The target was a phage XkdN-like protein from Bacillus, possibly a single domain of it: MTELQKKQFASLDDLFGVNTDERVRGEVKVQTIDGQYLVLPMKSVDADEEQKIRKTSTTKVPQKKGMPPLEQMNEAKYNALMIAAATDETRTNIDWKSPELQKKVGAPVPNPEFVVPKILSLGGIVKATQYIVELSGLGQDSMEDEIESVKN

The starting design was a 70-residue minibinder: SMFEGLSPMQVAFQLMRLYRFAKRKILSPEELRRILDRNRGKIRRAMRNASPESRAMIEAAYRDLREMIR

Backbone model:
């Protein structure tokens, strides 16, 4: 009885075995704006971090009386904040919010949304964002579930 | 839904991922059509909220998928 349950279904002890402070880690090679290549050390972004970044990157545009506000995502900001959150500070000294980096690129404030696109090419940002999504497990399980659902 | 909670750029990535499965014949054209029809509203919402770059990526991936179900 108990042995079959331990092999088939998760137990409370299995949950206690999860290291909630640990992240999935990896590296992504990205192109800079001047055509060079960097290897960024990355860590997964958890659901709470992603939701906060999404909220910060989304604005509500007022509409006429009686209509709900229009939500607009600033994707450049979203991608830059995701890259900053996913940069693994235990393996690099990169700080996307540093005043030194801000000054180098001529950004108005030391925010990743103004700094990242001055350093990484658009293709590099897309590649990094896609890697972070995959590293963080966003959308992968739901893709497989959807495919199985149409196969009966 | 495979598009639930995704940014517009992430919707584009999911469509590109779906395309690869269909091209490898893991999905039949009918199965692919059912997935696209089921998620049409979410894809349209993503395009409405997308930057020009992400919208172009979604539109291109969606067009490629629609060609496969002809």

The site was mostly helical. The binder's first helix lay across the target's V126, T129, Q130 and V133 and reached M143, while its second helix met the target's E146, I147 and V150. The binder's opening loop ran past the target's R54, M73 and Y78, and the start of its third helix faced the target's E75.

Nothing was measured in a lab: every structure and outcome here is a computed prediction.

## Trial 1: E31Q

With E31Q, predicted binding rose, and this became the running best. In the binder's second helix, E31 had packed on the target's V150 and formed a salt bridge with its K151. Glutamine gave up the bridge, kept the packing and hydrogen-bonded to the V150 backbone. Its amide can donate a hydrogen bond where a carboxylate cannot, which may explain the gain, although the binder's R17 also picked up a salt bridge with the target's E134.

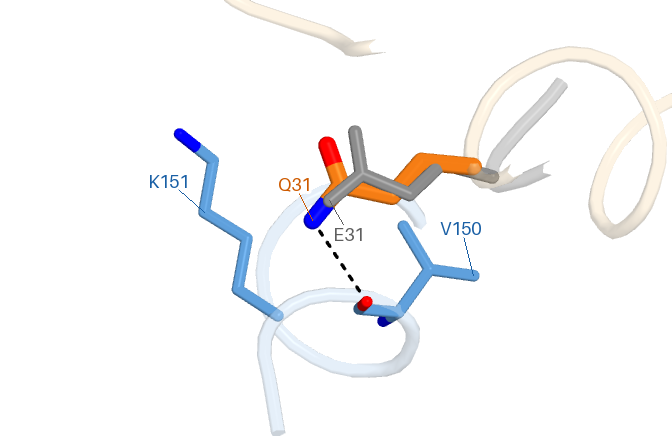
E31Q beside the target's V150 and K151, with the old side chain in gray, the new one in orange and target residues in blue. Each close-up shows one of several predicted models, with close polar atoms joined by dashes; the text follows the consensus of the predictions, so the two can differ.

## Trial 2: Q14G+R17Y

Next came Q14G+R17Y, and predicted affinity worsened sharply. Both first-helix residues had hydrogen-bonded to the backbone of the target's G139. Q14 also bonded to the target's S142, and R17 to its Q140 and E134. The variant could not be placed reliably on the target, so its contacts are unknown. Losing this polar network is a plausible cause, and glycine can also weaken a helix.

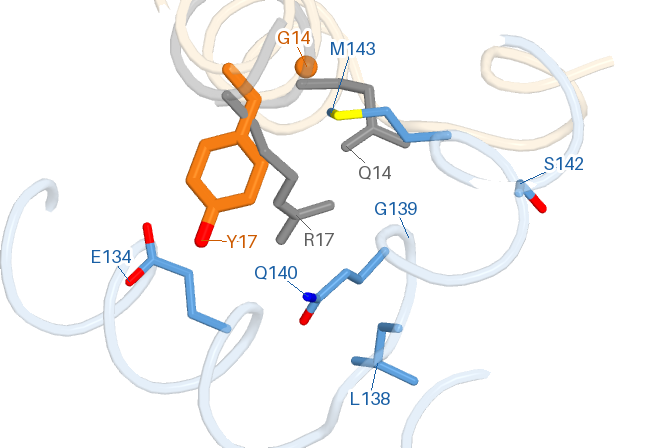
Q14G+R17Y near the target's E134, G139, Q140, S142 and M143.

## Trial 3: S54Y

Computationally, the binder carrying S54Y bound less well than the running best. S54, in the third helix, had hydrogen-bonded to the target's E75. Tyrosine packed against E75 instead and bonded to the target's N79, while a few first-helix contacts disappeared. The ring may have been too bulky for this spot.

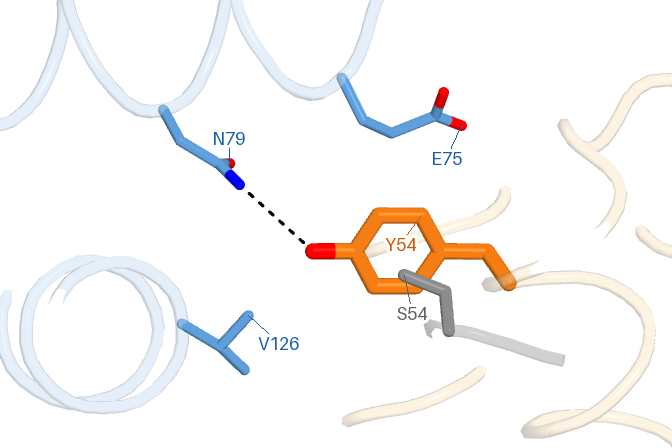
S54Y with the target's E75, N79 and V126.

## Trial 4: R34K+S54V

A check of R34K+S54V showed predicted affinity going down. In the second helix, lysine packed on the target's V150, which arginine had only grazed. Valine packed on the target's E75 but had no hydroxyl to bond with it, and the binder's M9 lost contact with the target's V126 and T129. Position 54 is a reasonable suspect, but the pair was not separated.

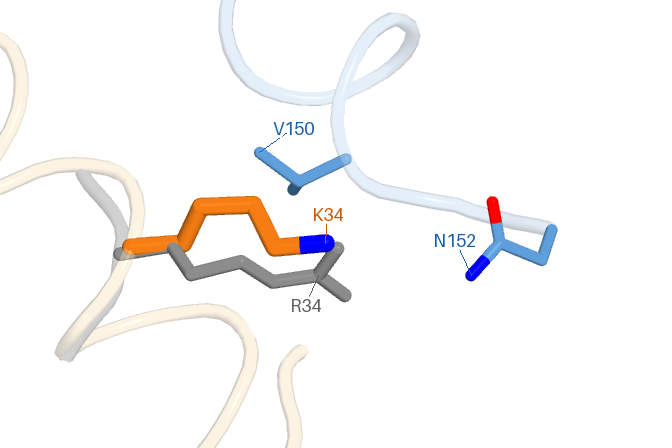
R34K beside the target's V150 and N152.

## Trial 5: S7T

The interface with S7T was predicted to be better, so it joined E31Q in the running best. In the opening loop, serine had rested on the target's M73, whereas threonine packed on its Y78. The added methyl group probably suited that aromatic ring, even though the binder's Q10 stopped packing there.

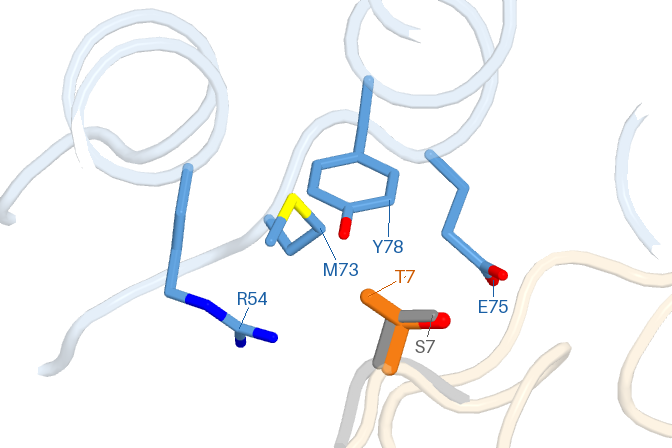
S7T among the target's R54, M73, E75 and Y78.

## Trial 6: R38L+M57Q

With R38L+M57Q, modelled binding dropped steeply. R38, in the second helix, had formed a salt bridge with the target's E146 and a hydrogen bond with its S149. Leucine could make neither and only brushed E146. In the third helix, M57 had packed on the target's V126, but glutamine found no lasting contact. Each replacement removed chemistry matched to its partner, so either could be responsible.

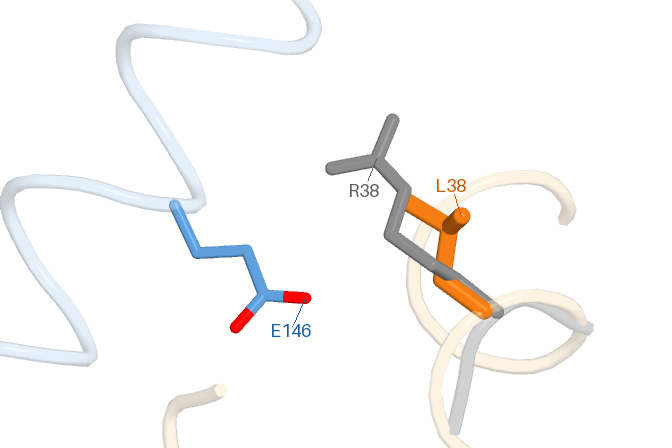
R38L near the target's E146, with the old binder laid onto the new pose.

## Trial 7: I26G+R45E

For I26G+R45E, predicted affinity improved, and both were carried forward. The binder's loop residue I26 had made a backbone hydrogen bond to the target's K151, which glycine did not keep. Position 45, in the second helix, stayed clear of the target before and after. The binder's I35 gained packing on the target's I147 while its L27 lost it. These contacts do not explain the gain, and neither replacement can be credited alone.

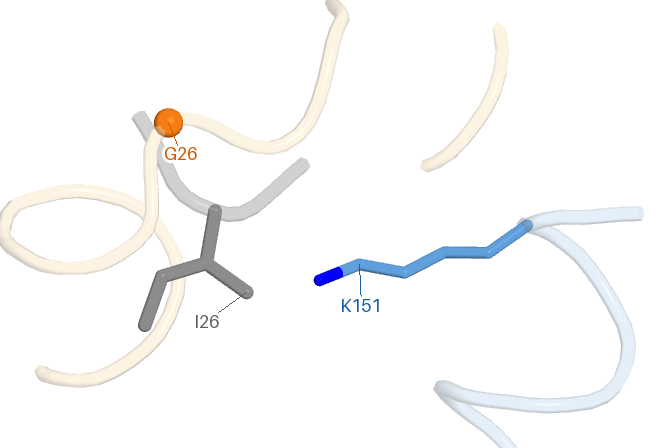
I26G near the target's K151.

## Trial 8: M9I

The binder carrying M9I was computed to bind less well than the running best. Early in the first helix, M9 had packed on the target's V126 and T129 and made a backbone hydrogen bond to its E75. Isoleucine kept only V126. Methionine's longer, flexible chain probably spanned this patch better than a branched one could.

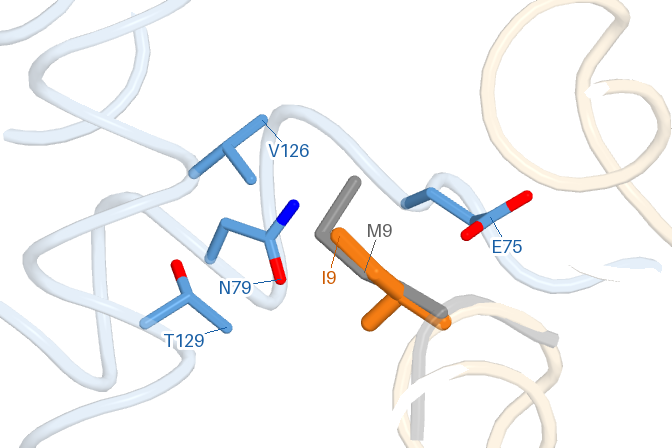
M9I with the target's E75, N79, V126 and T129.

## Trial 9: Q31W+E53Y

Q31W+E53Y sent predicted affinity down. Tryptophan packed on the target's V150 and K151 but lost glutamine's hydrogen bond to the V150 backbone. In the third helix, tyrosine kept E53's contact with the target's L122 and added its V126. The extra aromatic packing did not pay off, perhaps because it cost that hydrogen bond.

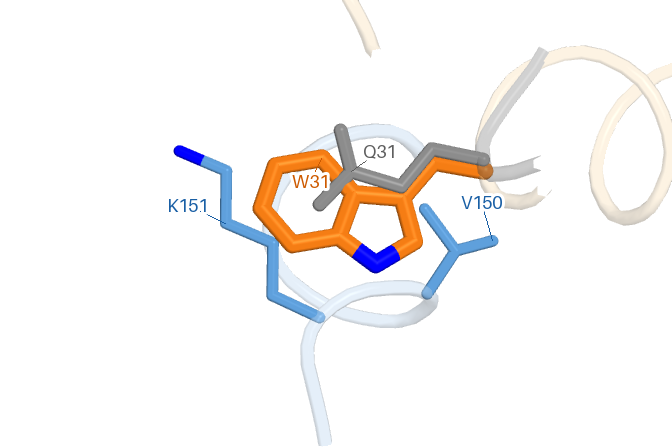
Q31W beside the target's V150 and K151.

## Trial 10: F13M+R34W

The predicted interface with F13M+R34W was far worse than that of the running best. F13, in the first helix, had covered the target's V126, T129, Q130 and V133. Methionine shifted toward the target's E134, leaving V126 and T129. Tryptophan packed on the target's V150, as R34 had. Losing the broad phenyl ring seems the likelier cause, though it was not tested alone.

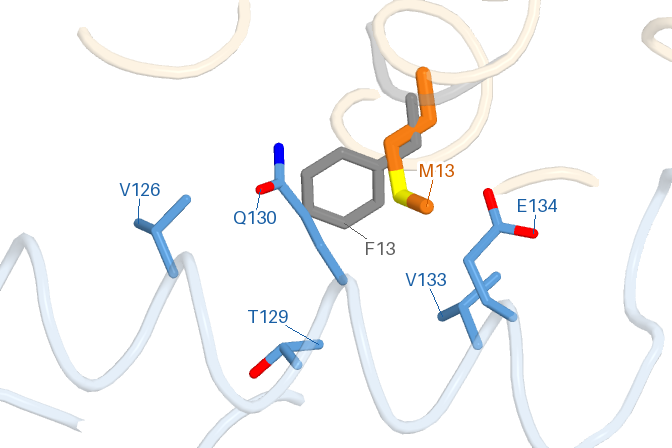
F13M over the target's V126, T129, Q130, V133 and E134.

## Trial 11: L18V

With L18V, modelled binding held steady, and the running best stayed as it was. In the first helix, leucine had packed on the target's I147, while valine packed on its M143. One hydrophobic contact apparently stood in for the other.

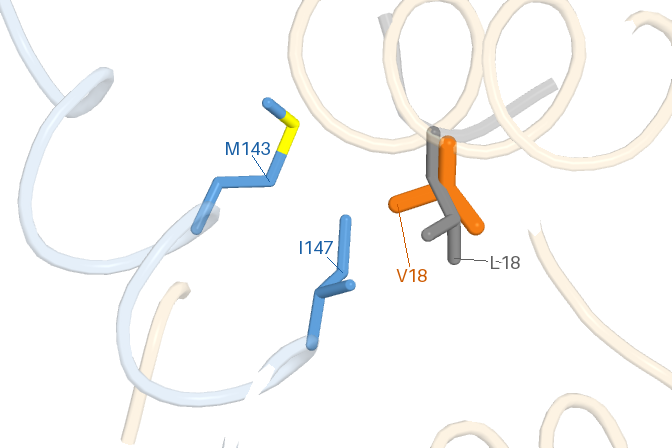
L18V with the target's M143 and I147.

## Trial 12: G5D

For G5D, predicted affinity was maintained, and glycine was retained. Both residues bonded to the target's R54 through the backbone of the opening loop. Aspartate formed no salt bridge with that arginine, which may be why its charge added nothing.

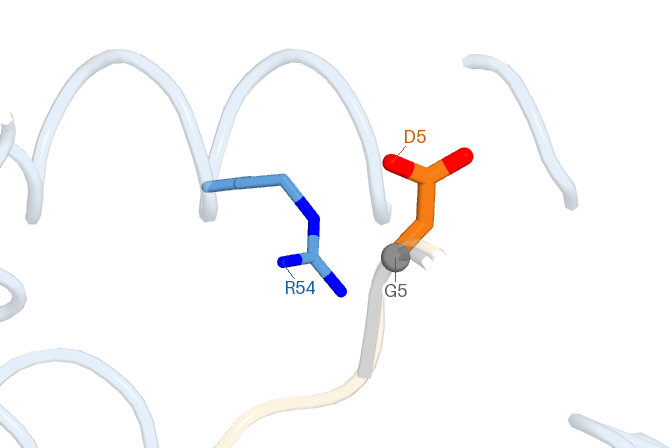
G5D beside the target's R54.

## Trial 13: L6V

Computationally, the binder carrying L6V bound far less well than the running best. Leucine and valine both made only glancing contact with the target's R54. Farther away, however, the binder's M9 and F13 lost the target's T129, and F13 also lost its V133. L6 may help position the first helix from the opening loop, a job the shorter valine might do poorly.

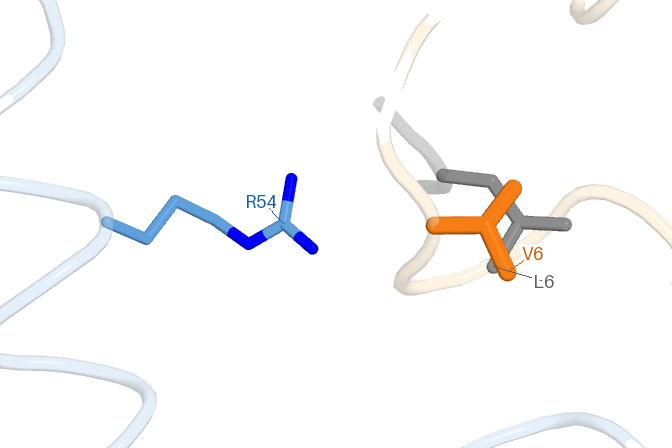
L6V near the target's R54.

## Trial 14: S54T

A check of S54T showed predicted affinity falling. Threonine kept serine's hydrogen bond to the target's E75 and added packing against it, so no lost contact explains the result. Together with the tyrosine and valine variants, it suggests that anything larger than serine fits poorly here.

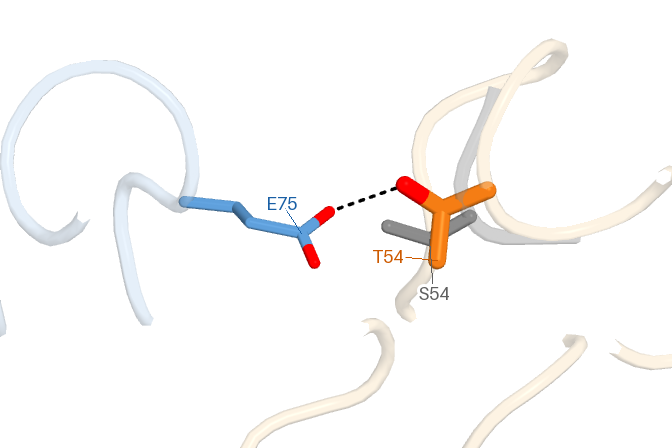
S54T beside the target's E75.

## Trial 15: S51A+E53D

The interface with S51A+E53D was predicted to be about equal to that of the running best, so neither was kept. In the loop before the third helix, alanine lost serine's side-chain hydrogen bond to the target's E75 but preserved the backbone one. Aspartate packed on the target's L122, as glutamate had. The S51 hydroxyl seemed dispensable, at least in this pairing.

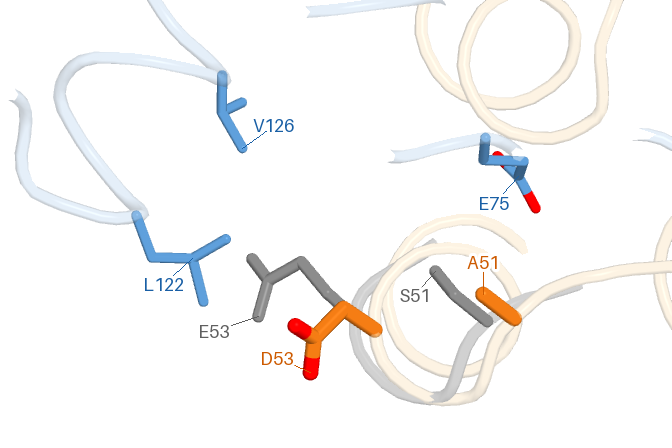
S51A+E53D with the target's E75, L122 and V126.

## Trial 16: T7E+S51E

With T7E+S51E, modelled binding dropped sharply. E7 left the target's Y78 to pack on its M73 and R54, forming a salt bridge with the arginine. E51 still hydrogen-bonded to the target's E75 but placed a second negative charge close to it. That repulsion, the lost Y78 packing or both may have outweighed the new bridge.

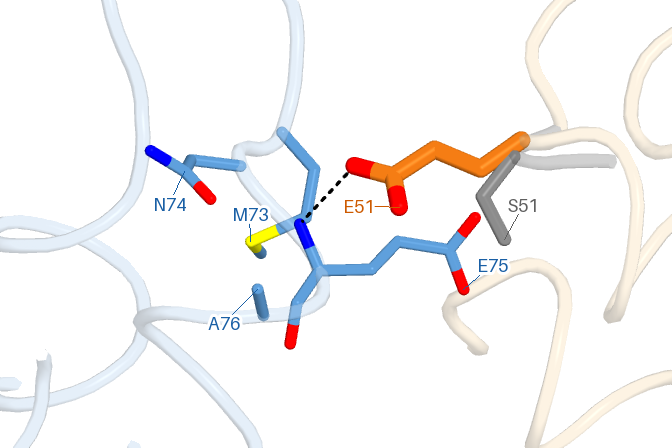
S51E near the target's M73, N74, E75 and A76.

## Trial 17: L6R+E53Q

For L6R+E53Q, predicted affinity worsened greatly. Arginine traded leucine's faint contact with the target's R54 for a hydrogen bond to its S142, while glutamine kept E53's packing on the target's L122. The binder's R20 lost a salt bridge with the target's E134. As with L6V, removing the leucine may have unsettled the opening loop, though E53Q could share the blame.

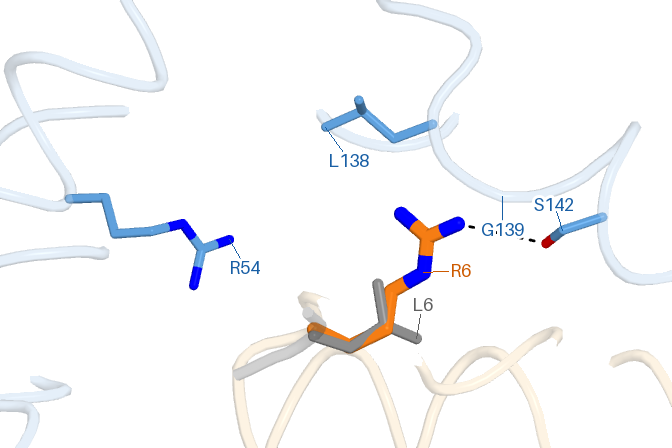
L6R with the target's R54, L138, G139 and S142.

## Trial 18: T7I

The binder carrying T7I was computed to bind comparably to the running best, which kept its threonine. Isoleucine preserved the packing on the target's Y78 and added its M73. This suggests that a branched side chain against the ring mattered more than a hydroxyl.

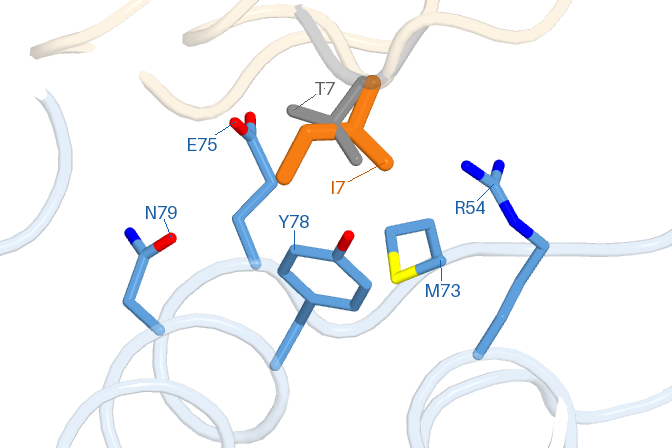
T7I among the target's R54, M73, E75, Y78 and N79.

## What the target wants

The best design overall came from trial 7 and carried S7T+I26G+E31Q+R45E. It was predicted to bind far better than the start, with a confidently modelled interface.

Its sequence was: SMFEGLTPMQVAFQLMRLYRFAKRKGLSPEQLRRILDRNRGKIREAMRNASPESRAMIEAAYRDLREMIR

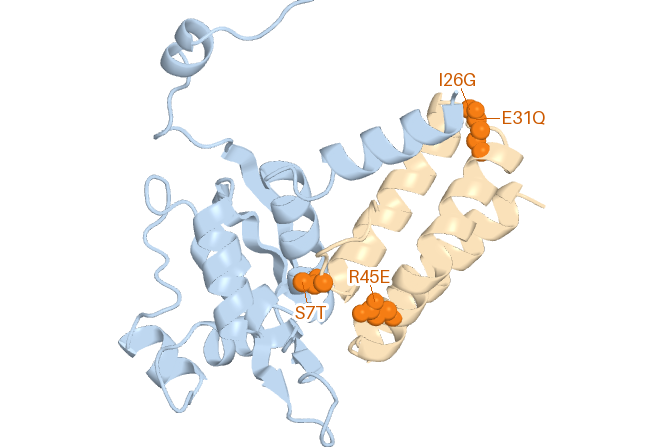
The whole final complex, with the target in pale blue, the binder in pale orange and side chains that differ from the start as orange spheres.

The predictions favor a hydrophobic center, with the binder's long M9 and aromatic F13 on the target's V126 to V133 stretch, and the binder's M57 alongside. Around it, they favor matched polar groups: the binder's Q14 and R17 toward the target's E134 to Q140 region, an arginine at binder position 38 for the target's E146, and a glutamine at binder position 31 for the target's V150 backbone. The evidence for binder positions 13, 14, 17, 38 and 57 came only from paired replacements, so it is less certain.

They also favor threonine or isoleucine at binder position 7 against the target's Y78, serine at 54 beside the target's E75, and leucine at 6 despite its slight direct contact. Binder positions 5 and 18 tolerated the replacements tried. The predictions argue against shortening the side chains at 6 or 9, enlarging the one at 54 and, more tentatively, placing an acid next to the target's E75.